Biochemist: The target is the tellurite resistance protein TerB from Dyadobacter.

Target sequence: MKHSNLFAYVELSKFVEGLTLDPNRCRADLLSMHAYFKIIPSRMFSDKLAPEWDDLCNTVTRSGIAYDDEGRVMMNAVKNTIGQMSKDECLEIAERIVLLKQKVDDEF

Starting antibody Fv, numbered sequentially along each chain: VH: QVQLVQSGAEVKKPGASVKVSCKASGFTPLVYAIHWVRQAPGQGLEWMGYIILNDGYTKYNEKFKGKATMTSDTSASTAYMELSSLRSDDTAVYYCARLLLFKKEGNYWGQGTTVTVSS VL: DIVMTQSPSTLSASVGDRVTITCKASQSIGSKLAWYQQKPGKAPKLLISDASTLQSGVPSRFSGSGSGTEFTLTISSLQPDDFATYFCQQYGSSSITFGQGTKLEIK

This is the structural model for those sequences.
């Protein structure tokens, strides 16, 4: 059975360090760290945990890329999606990331 | 405000089982872990493990595998811990707790449930 | 598991005394240490997290210090309400452990 590797462990830990779990700051935290959803591929997680990361990534990209009138990228899918989420939705995403990090830690 | 309210005290004989409940209430339910901690009379605190209410994920302290079984009922915002094959040295107060220590005001404890095992 | 060793196990002191409780970890936990106060029949109350961060509503006479493997809790001027048992807790690994406790008694 494949386990989560050190890359997932380290990068997810860095992501969690930036999360305050404050409803008034959570959107800004997620926006400032949006690249972690791209940098950490699901294959770096265990077979047990990869689906959970995939679901997080799907949720935070659901609004797609925002384009300008000339077809150029204005916002990547994560920024566009997080920008449209409510405070409660942002907090839930942040809490799910924290819990996933705990589960990765449990594998080590 | 989140509150953790535990079921009442239990008196059991050796060999029986007991199931303690921990209901989270106050706020709109959030995704979080509930930890279980025991304290035998006159003794320190022992971490038993945690359960995530929303998906039932568990992590046990190895010492308590086979003794404790943690489950959850997401719709009732309730965590459970069952102790099997009770012995007199299982006599203790059992706490449930939310231990989110990197977050200000993320630490909450239930009132404790006393389990007494006597012949 | 990371073993947390507290000293002393029992401490006798008078109101107004400065007291210090030490907690040692069997391996480095960085600053991932919490201190609790527990009175008989009550759940533990969190005093300090992250080794030195005082929790809301906790009197300023309480302070924490340390990192790595050695940590201290200090009460600068002991008050009658401070007679209780104190525990440290590490959260530097996926498995939580507590120190065995320090009972602070009236001399």
């Amino acid at each position: 059975m494949k386990h989560s590797n050190l890359f997932a462990y380290v990068e997810l830990s860095k992501f969690v360090e930036g999360l305050t779990l404050d409803p008034n700051r959570c959107r800004a935290d997620l926006l400032s760290m949006h690249a972690y959803f791209k940098i950490i591929p699901s294959r770096m997680f265990s077979d047990k945990l990869a689906p959970e990361w995939d679901d997080l990534c799907n949720t935070v990209t659901r609004s797609g890329i925002a384009y300008d009138d000339e077809g150029r990228v204005m916002m990547n899918a994560v920024k566009n999606t997080i920008g449209q989420m409510s405070k409660d939705e942002c907090l839930e995403i942040a809490e799910r990331i924290v819990l996933l990090k705990q589960k990765v830690d449990d594998e080590f | 405000q989140v509150q953790l309210v535990q079921s009442g005290a239990e008196v059991k004989k050796p060999g029986a089982s007991v199931k303690v409940s921990c209901k989270a209430s106050g706020f709109t339910p959030l995704v979080y872990a509930i930890h279980w901690v025991r304290q035998a009379p006159g003794q320190g605190l022992e971490w038993m493990g945690y359960i995530i209410l929303n998906d039932g994920y568990t992590k046990y302290n190895e010492k308590f595998k086979g003794k404790a079984t943690m489950t959850s009922d997401t719709s009732a915002s309730t965590a459970y811990m069952e102790l099997s094959s009770l012995r007199s040295d299982d006599t203790a107060v059992y706490y449930c707790a939310r231990l989110l220590l990197f977050k200000k005001e993320g630490n909450y404890w239930g009132q404790g449930t006393t389990v007494t095992v006597s012949s | 598991d990371i073993v947390m060793t507290q000293s002393p196990s029992t401490l006798s002191a008078s109101v107004g005394d400065r007291v210090t409780i030490t907690c040692k970890a069997s391996q480095s936990i960085g600053s991932k240490l919490a201190w609790y106060q527990q009175k008989p029949g009550k759940a533990p109350k969190l005093l300090i997290s992250d080794a030195s961060t005082l929790q809301s509503g906790v009197p300023s006479r309480f302070s924490g210090s340390g990192s790595g493997t050695e940590f201290t809790l200090t009460i600068s001027s002991l008050q009658p309400d401070d007679f209780a048992t104190y525990f440290c807790q590490q959260y530097g690994s996926s498995s939580i452990t507590f120190g065995q406790g320090t009972k602070l008694e009236i001399k």

Structural biologist: All the structures and changes in binding here are predictions, not measurements.

Biochemist: The first candidate is heavy F102I, in CDR-H3, where the phenylalanine rests against target L21 and V98. Which way does affinity shift?

Structural biologist: Upward; affinity is predicted to rise, and this becomes the working design. Isoleucine keeps both contacts, and heavy P29 now meets target E92. The smaller, branched side chain may fit this hydrophobic patch better than a ring.

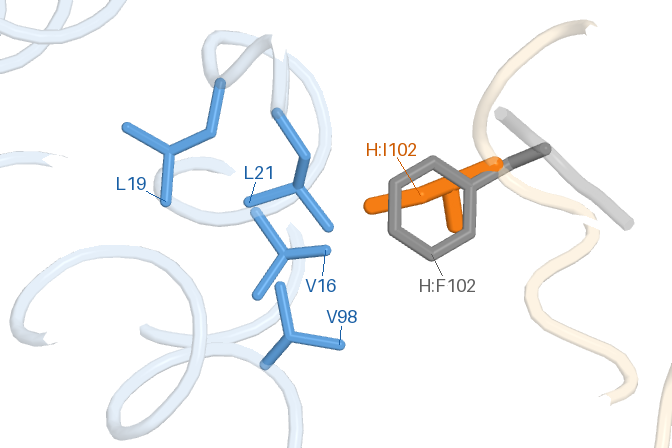
Heavy F102I is shown with the old side chain gray, the new one orange, and target V16, L19, L21 and V98 blue. Here and below, any dashes link polar atoms that lie close in one sampled model; the text counts only contacts that most of the models share.

Biochemist: Heavy T28, in CDR-H1, only grazes target L91 and E95. Is the T28I candidate a poorer binder than the working design?

Structural biologist: No, it is predicted to be about equivalent, so threonine stays. Isoleucine just brushes target D88, and probably neither residue buries enough surface to matter much.

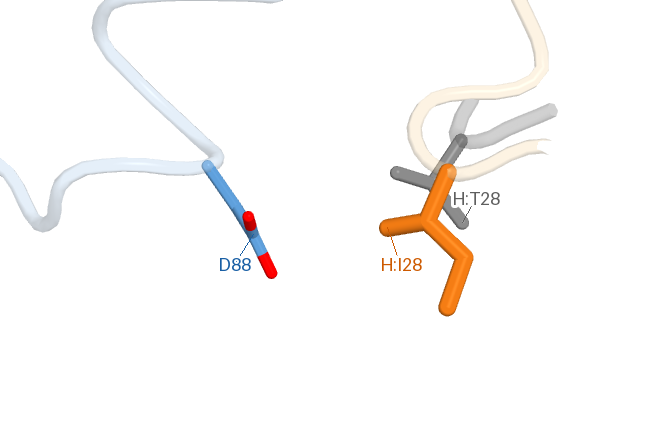
Heavy T28I is shown beside target D88.

Biochemist: Heavy P29 lies against target E92. What is the net effect of P29F?

Structural biologist: A net loss in predicted binding, so proline stays. The phenylalanine finds no stable contact with the target, which suggests that this loop, as it stands, cannot place the ring usefully.

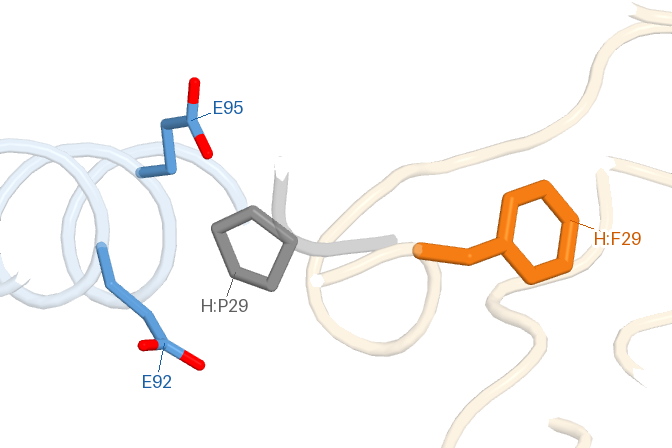
Heavy P29F is shown with target E92 and E95.

Biochemist: In CDR-H2, heavy Y57 leans on target K103 and hydrogen-bonds to target D106. Tell me whether Y57F affects binding.

Structural biologist: It seems to: predicted binding weakens sharply, and the mutation is dropped. No reliable bound structure emerges, but phenylalanine lacks only the hydroxyl, so the bond to target D106 is probably important.

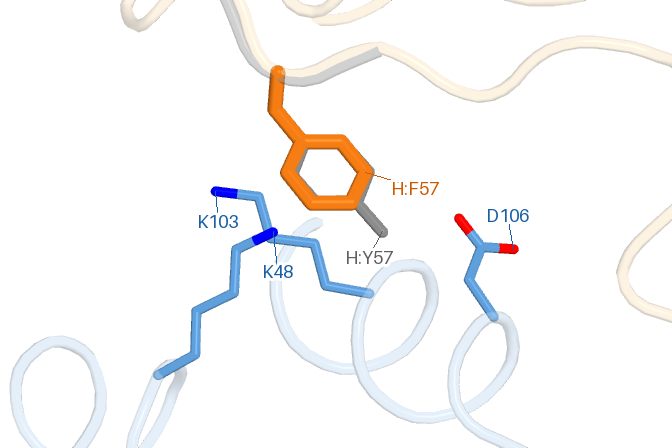
Heavy Y57F is shown with target K48, K103 and D106.

Biochemist: Heavy I52 sits against target L99 and K103. Would I52Y compromise the antibody's hold?

Structural biologist: Yes, severely, according to the prediction, so isoleucine stays. This candidate cannot be placed on the target with confidence. Tyrosine may simply be too large for the space against the helix.

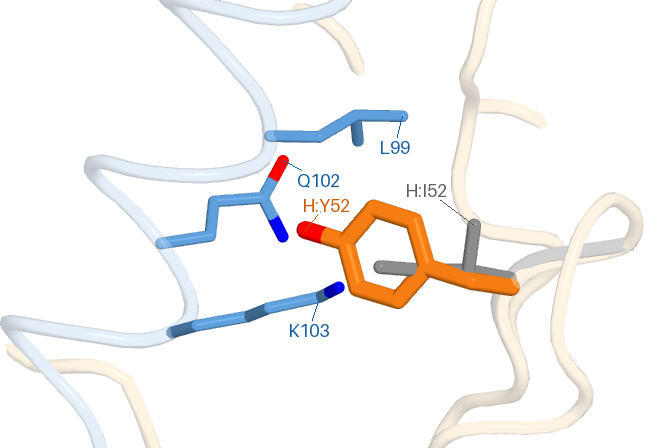
Heavy I52Y is laid onto the earlier design's pose, with target L99, Q102 and K103.

Biochemist: Heavy D55 forms a salt bridge with target K103, close to the like-charged target E52. Light S94, in CDR-L3, hydrogen-bonds to target D106. Does heavy D55S/light S94A leave binding intact?

Structural biologist: No, it greatly impairs predicted binding, and neither mutation is kept. The bound arrangement is uncertain. Losing a salt bridge and a hydrogen bond could outweigh any relief from repulsion, but the two mutations' effects cannot be separated.

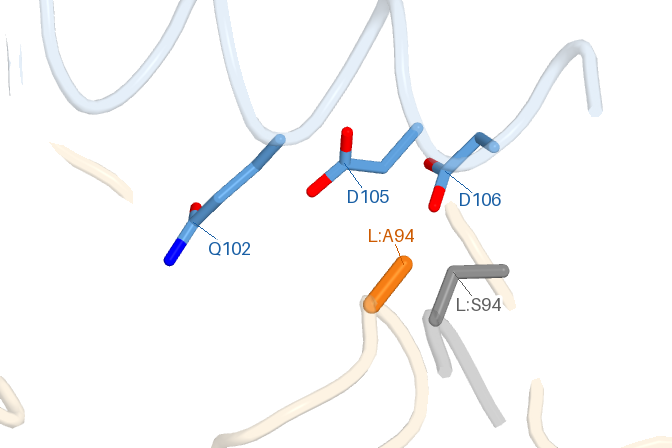
Light S94A is shown with target Q102, D105 and D106.

Biochemist: Light S94Y on its own replaces that serine bonded to target D106. In which direction does affinity move?

Structural biologist: Downward; affinity is expected to drop, so serine stays. Tyrosine only skims target D105 and D106, although heavy Y50 gains contact with target Q102. The longer side chain presumably cannot put its hydroxyl where serine does.

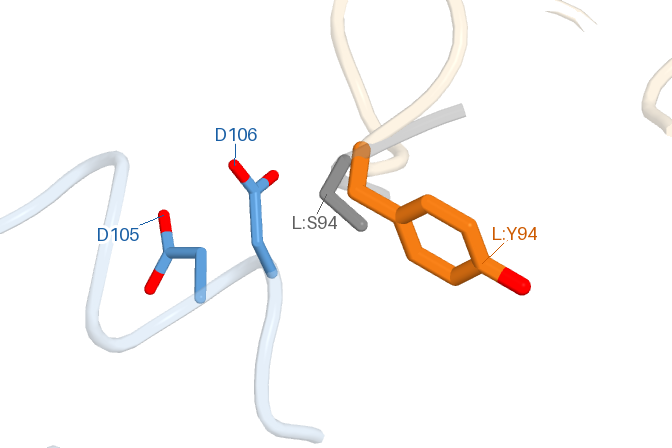
Light S94Y is shown beside target D105 and D106.

Biochemist: Heavy Y50, in CDR-H2, both presses on target D106 and hydrogen-bonds to it. Is the Y50H candidate a poorer binder?

Structural biologist: Yes, a far poorer one by prediction, and it is set aside. There is no trustworthy complex to inspect. Histidine can form hydrogen bonds, but it may lack tyrosine's reach.

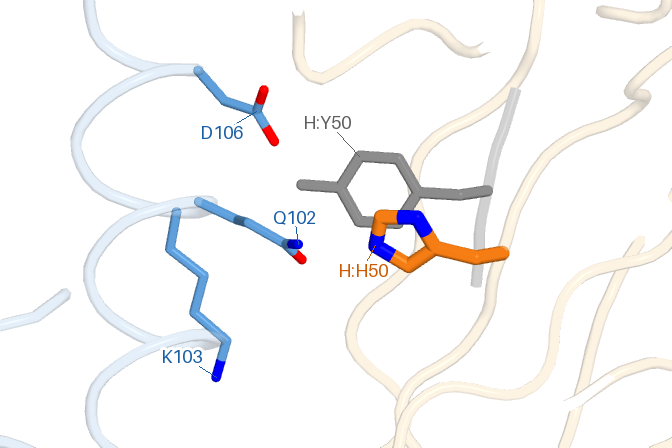
Heavy Y50H is shown with target Q102, K103 and D106.

Biochemist: What is the net effect of heavy Y50N, at the same contact with target D106?

Structural biologist: A net loss in computed binding, so tyrosine stays. Asparagine makes no lasting target contact, and heavy K103 loses its packing against target L21. Heavy K59 gains a salt bridge to target D106, apparently too little to compensate.

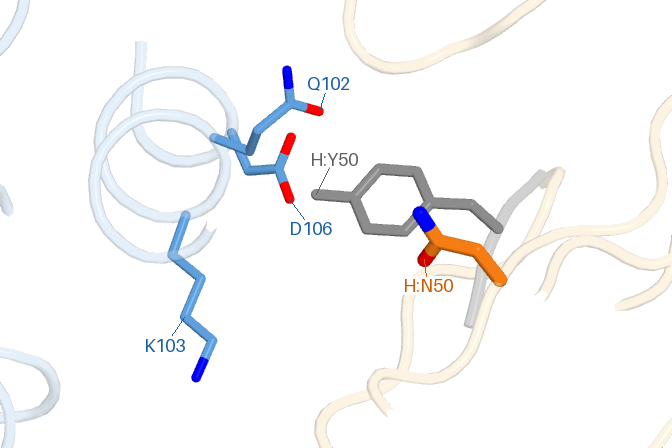
Heavy Y50N is shown near target Q102, K103 and D106.

Biochemist: Does heavy Y50S, which swaps that partner of target D106 for a small hydroxyl side chain, affect binding?

Structural biologist: It appears to: modelled binding weakens, and the working design stands. Serine only brushes target Q102, while heavy K59 bridges to target D106 and heavy L100 meets target E95. A hydroxyl this near the backbone probably cannot reach the aspartate.

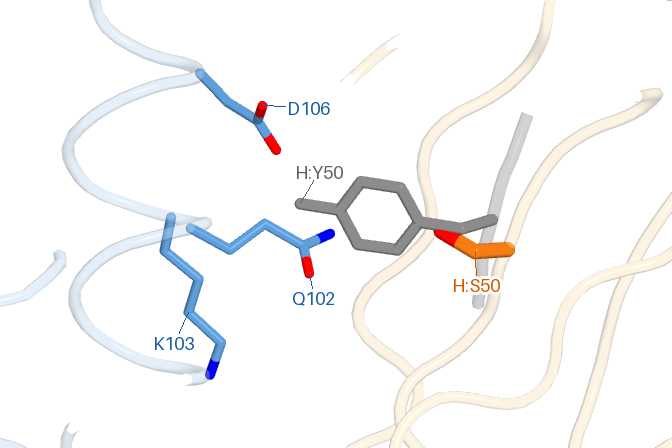
Heavy Y50S is shown alongside target Q102, K103 and D106.

Biochemist: Would heavy Y50E, again replacing the tyrosine bonded to target D106, compromise the hold?

Structural biologist: Yes, the predicted loss is large, so it is not kept. Glutamate grazes target Q102, and heavy K59 again pairs with target D106. Beyond removing the tyrosine contacts, this puts an acid near an acid, which may explain why it fares worse than asparagine or serine.

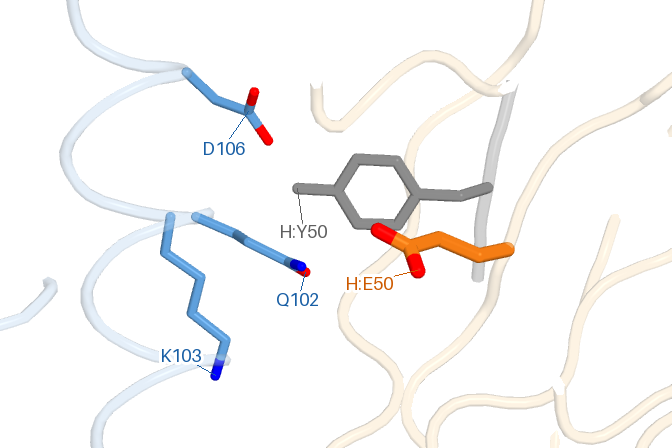
Heavy Y50E is shown with target Q102, K103 and D106.

Biochemist: In the working design, heavy K59 rests against target D106. Does K59Q leave binding intact?

Structural biologist: No, it is predicted to impair binding, so lysine stays. Glutamine still touches target D106, heavy Y50 gains target Q102, and heavy K103 loses its packing on target L21. Positive charge near the aspartate probably helps even without a direct salt bridge.

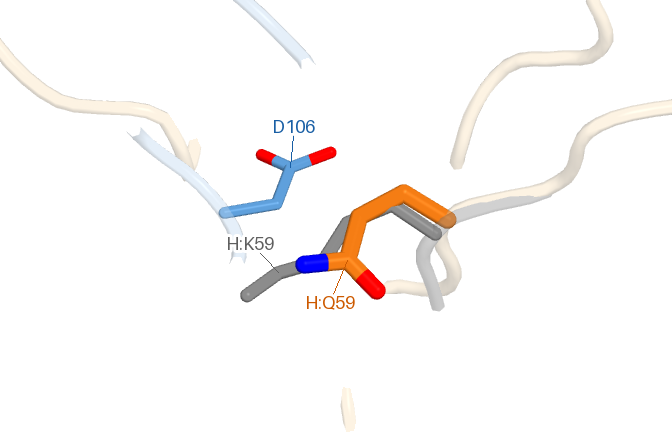
Heavy K59Q is shown beside target D106.

Biochemist: Heavy K104, in CDR-H3, has no consistent contact with the target. Which way does K104G shift affinity?

Structural biologist: Upward in the prediction, making this the working design. Glycine itself only skims target T20 and L21, but its neighbours rearrange. Heavy L101 meets target Q102, heavy I102 reaches target L19, and heavy K103 hydrogen-bonds to the backbone of target E17. Heavy L100 and K103 give up their packing against target L21. Glycine's flexibility may let the loop settle into a better shape.

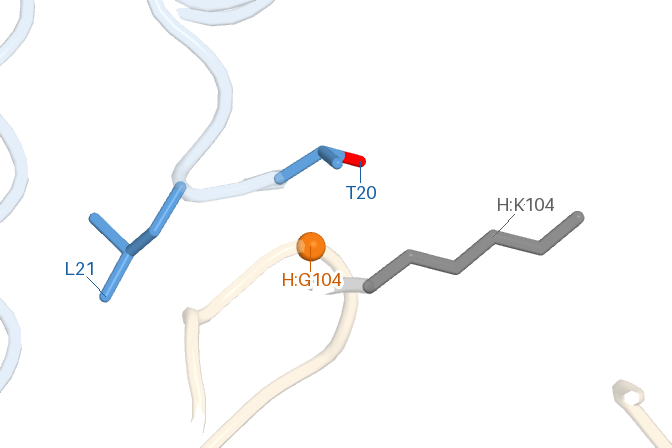
Heavy K104G is shown with target T20 and L21, the old binder laid onto the new pose.

Biochemist: Heavy Y57 contacts target K103 and D106, and heavy R98 forms a salt bridge with target E95. Is heavy Y57P/R98W a poorer binder than the working design?

Structural biologist: Yes, it is expected to be much poorer, and both mutations are dropped. No dependable pose results. The pair removes a hydrogen-bond donor and a positive charge, and proline could distort CDR-H2, but neither mutation can be singled out.

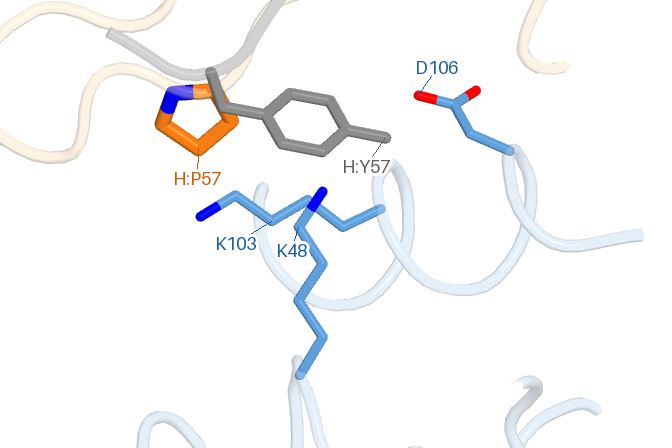
Heavy Y57P is laid onto the earlier design's pose, with target K48, K103 and D106.

Biochemist: Heavy I102 now nestles among target L19, T20, L21 and V98. What is the net effect of I102L?

Structural biologist: A net loss in predicted binding, so isoleucine stays. Leucine keeps target L19 and L21 and adds V16, but loses T20 and V98. The two side chains are the same size, so the position of the branch seems to matter.

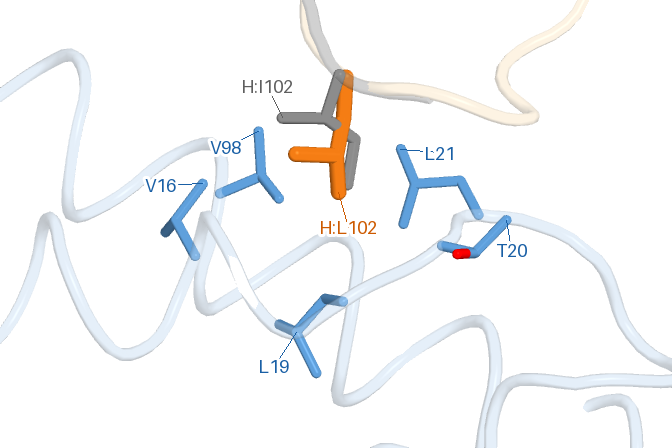
Heavy I102L is shown among target V16, L19, T20, L21 and V98.

Biochemist: Heavy I102F/G104P changes that same isoleucine and the glycine skimming target T20 and L21. Does it affect binding?

Structural biologist: It seems to: computed binding weakens, and neither is kept. Phenylalanine lies against target V98 and K101, while proline has no steady partner. Heavy K103 trades a backbone-to-backbone hydrogen bond with target L21 for packing, and heavy E105 loses contact with that leucine. The returning ring, a stiffer loop or both could be responsible.

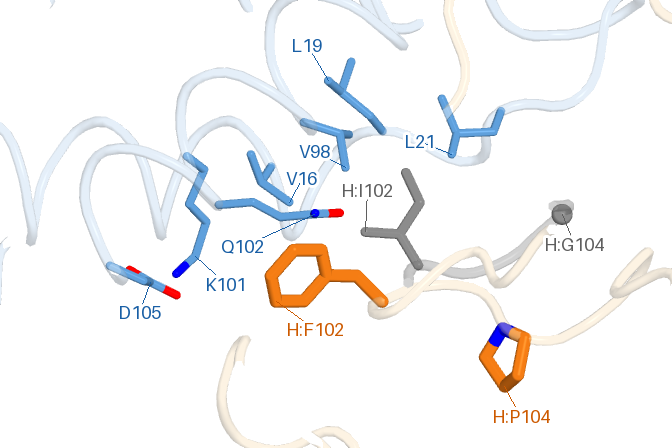
Heavy I102F/G104P is shown with target residues including L19, L21, V98 and K101.

Biochemist: Heavy P29 now lies against target L91 and E92, and heavy Y32 lightly touches target E95 and L99. Would heavy P29F/Y32I compromise the hold?

Structural biologist: Unlikely; the hold is predicted to tighten, and both mutations enter the working design. Phenylalanine covers target L91, E92 and E95, while isoleucine keeps the tyrosine's light contacts. Since P29F alone fares worse in the earlier design, the smaller residue at heavy 32 may make room for the ring. But heavy K104G is also present now, and no candidate isolates Y32I.

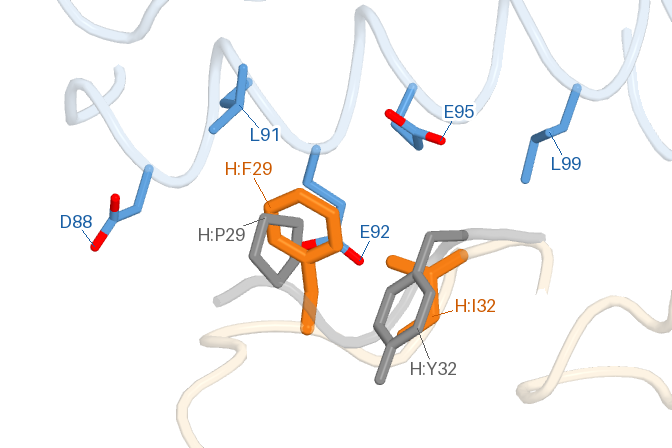
Heavy P29F/Y32I is shown with target D88, L91, E92, E95 and L99.

Biochemist: Which design is best overall?

Structural biologist: The one carrying heavy P29F/Y32I/F102I/K104G, with the light chain unchanged. It is predicted to bind far better than the start, and its interface is modelled with confidence.

Its sequence: VH: QVQLVQSGAEVKKPGASVKVSCKASGFTFLVIAIHWVRQAPGQGLEWMGYIILNDGYTKYNEKFKGKATMTSDTSASTAYMELSSLRSDDTAVYYCARLLLIKGEGNYWGQGTTVTVSS VL: DIVMTQSPSTLSASVGDRVTITCKASQSIGSKLAWYQQKPGKAPKLLISDASTLQSGVPSRFSGSGSGTEFTLTISSLQPDDFATYFCQQYGSSSITFGQGTKLEIK

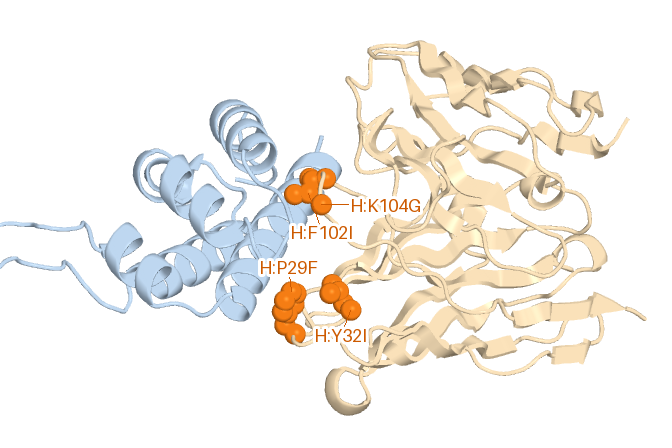
The whole final complex is shown with the target pale blue, the binder pale orange, and side chains that differ from the start as orange spheres.

Biochemist: So what does this target want from a binder?

Structural biologist: The predictions favor well-placed hydroxyls around target D106, from heavy Y50, heavy Y57 and light S94, with the positive heavy K59 alongside. The best design also pairs heavy D55 with target K103 and heavy R98 with target E95, though neither salt bridge is tested alone.

At the hydrophobic contacts, they favor particular shapes: isoleucine at heavy 52 against target L99, and isoleucine at heavy 102 among target L19, L21 and V98. Glycine at heavy 104 seems to help heavy K103 bond to the target's backbone. Phenylalanine at heavy 29 is favored only in the design that also has heavy I32 and G104.

They argue against removing or displacing those hydroxyls, putting an acid at heavy 50, neutralizing heavy 59, placing a bulky ring at heavy 52, or using leucine or phenylalanine at heavy 102.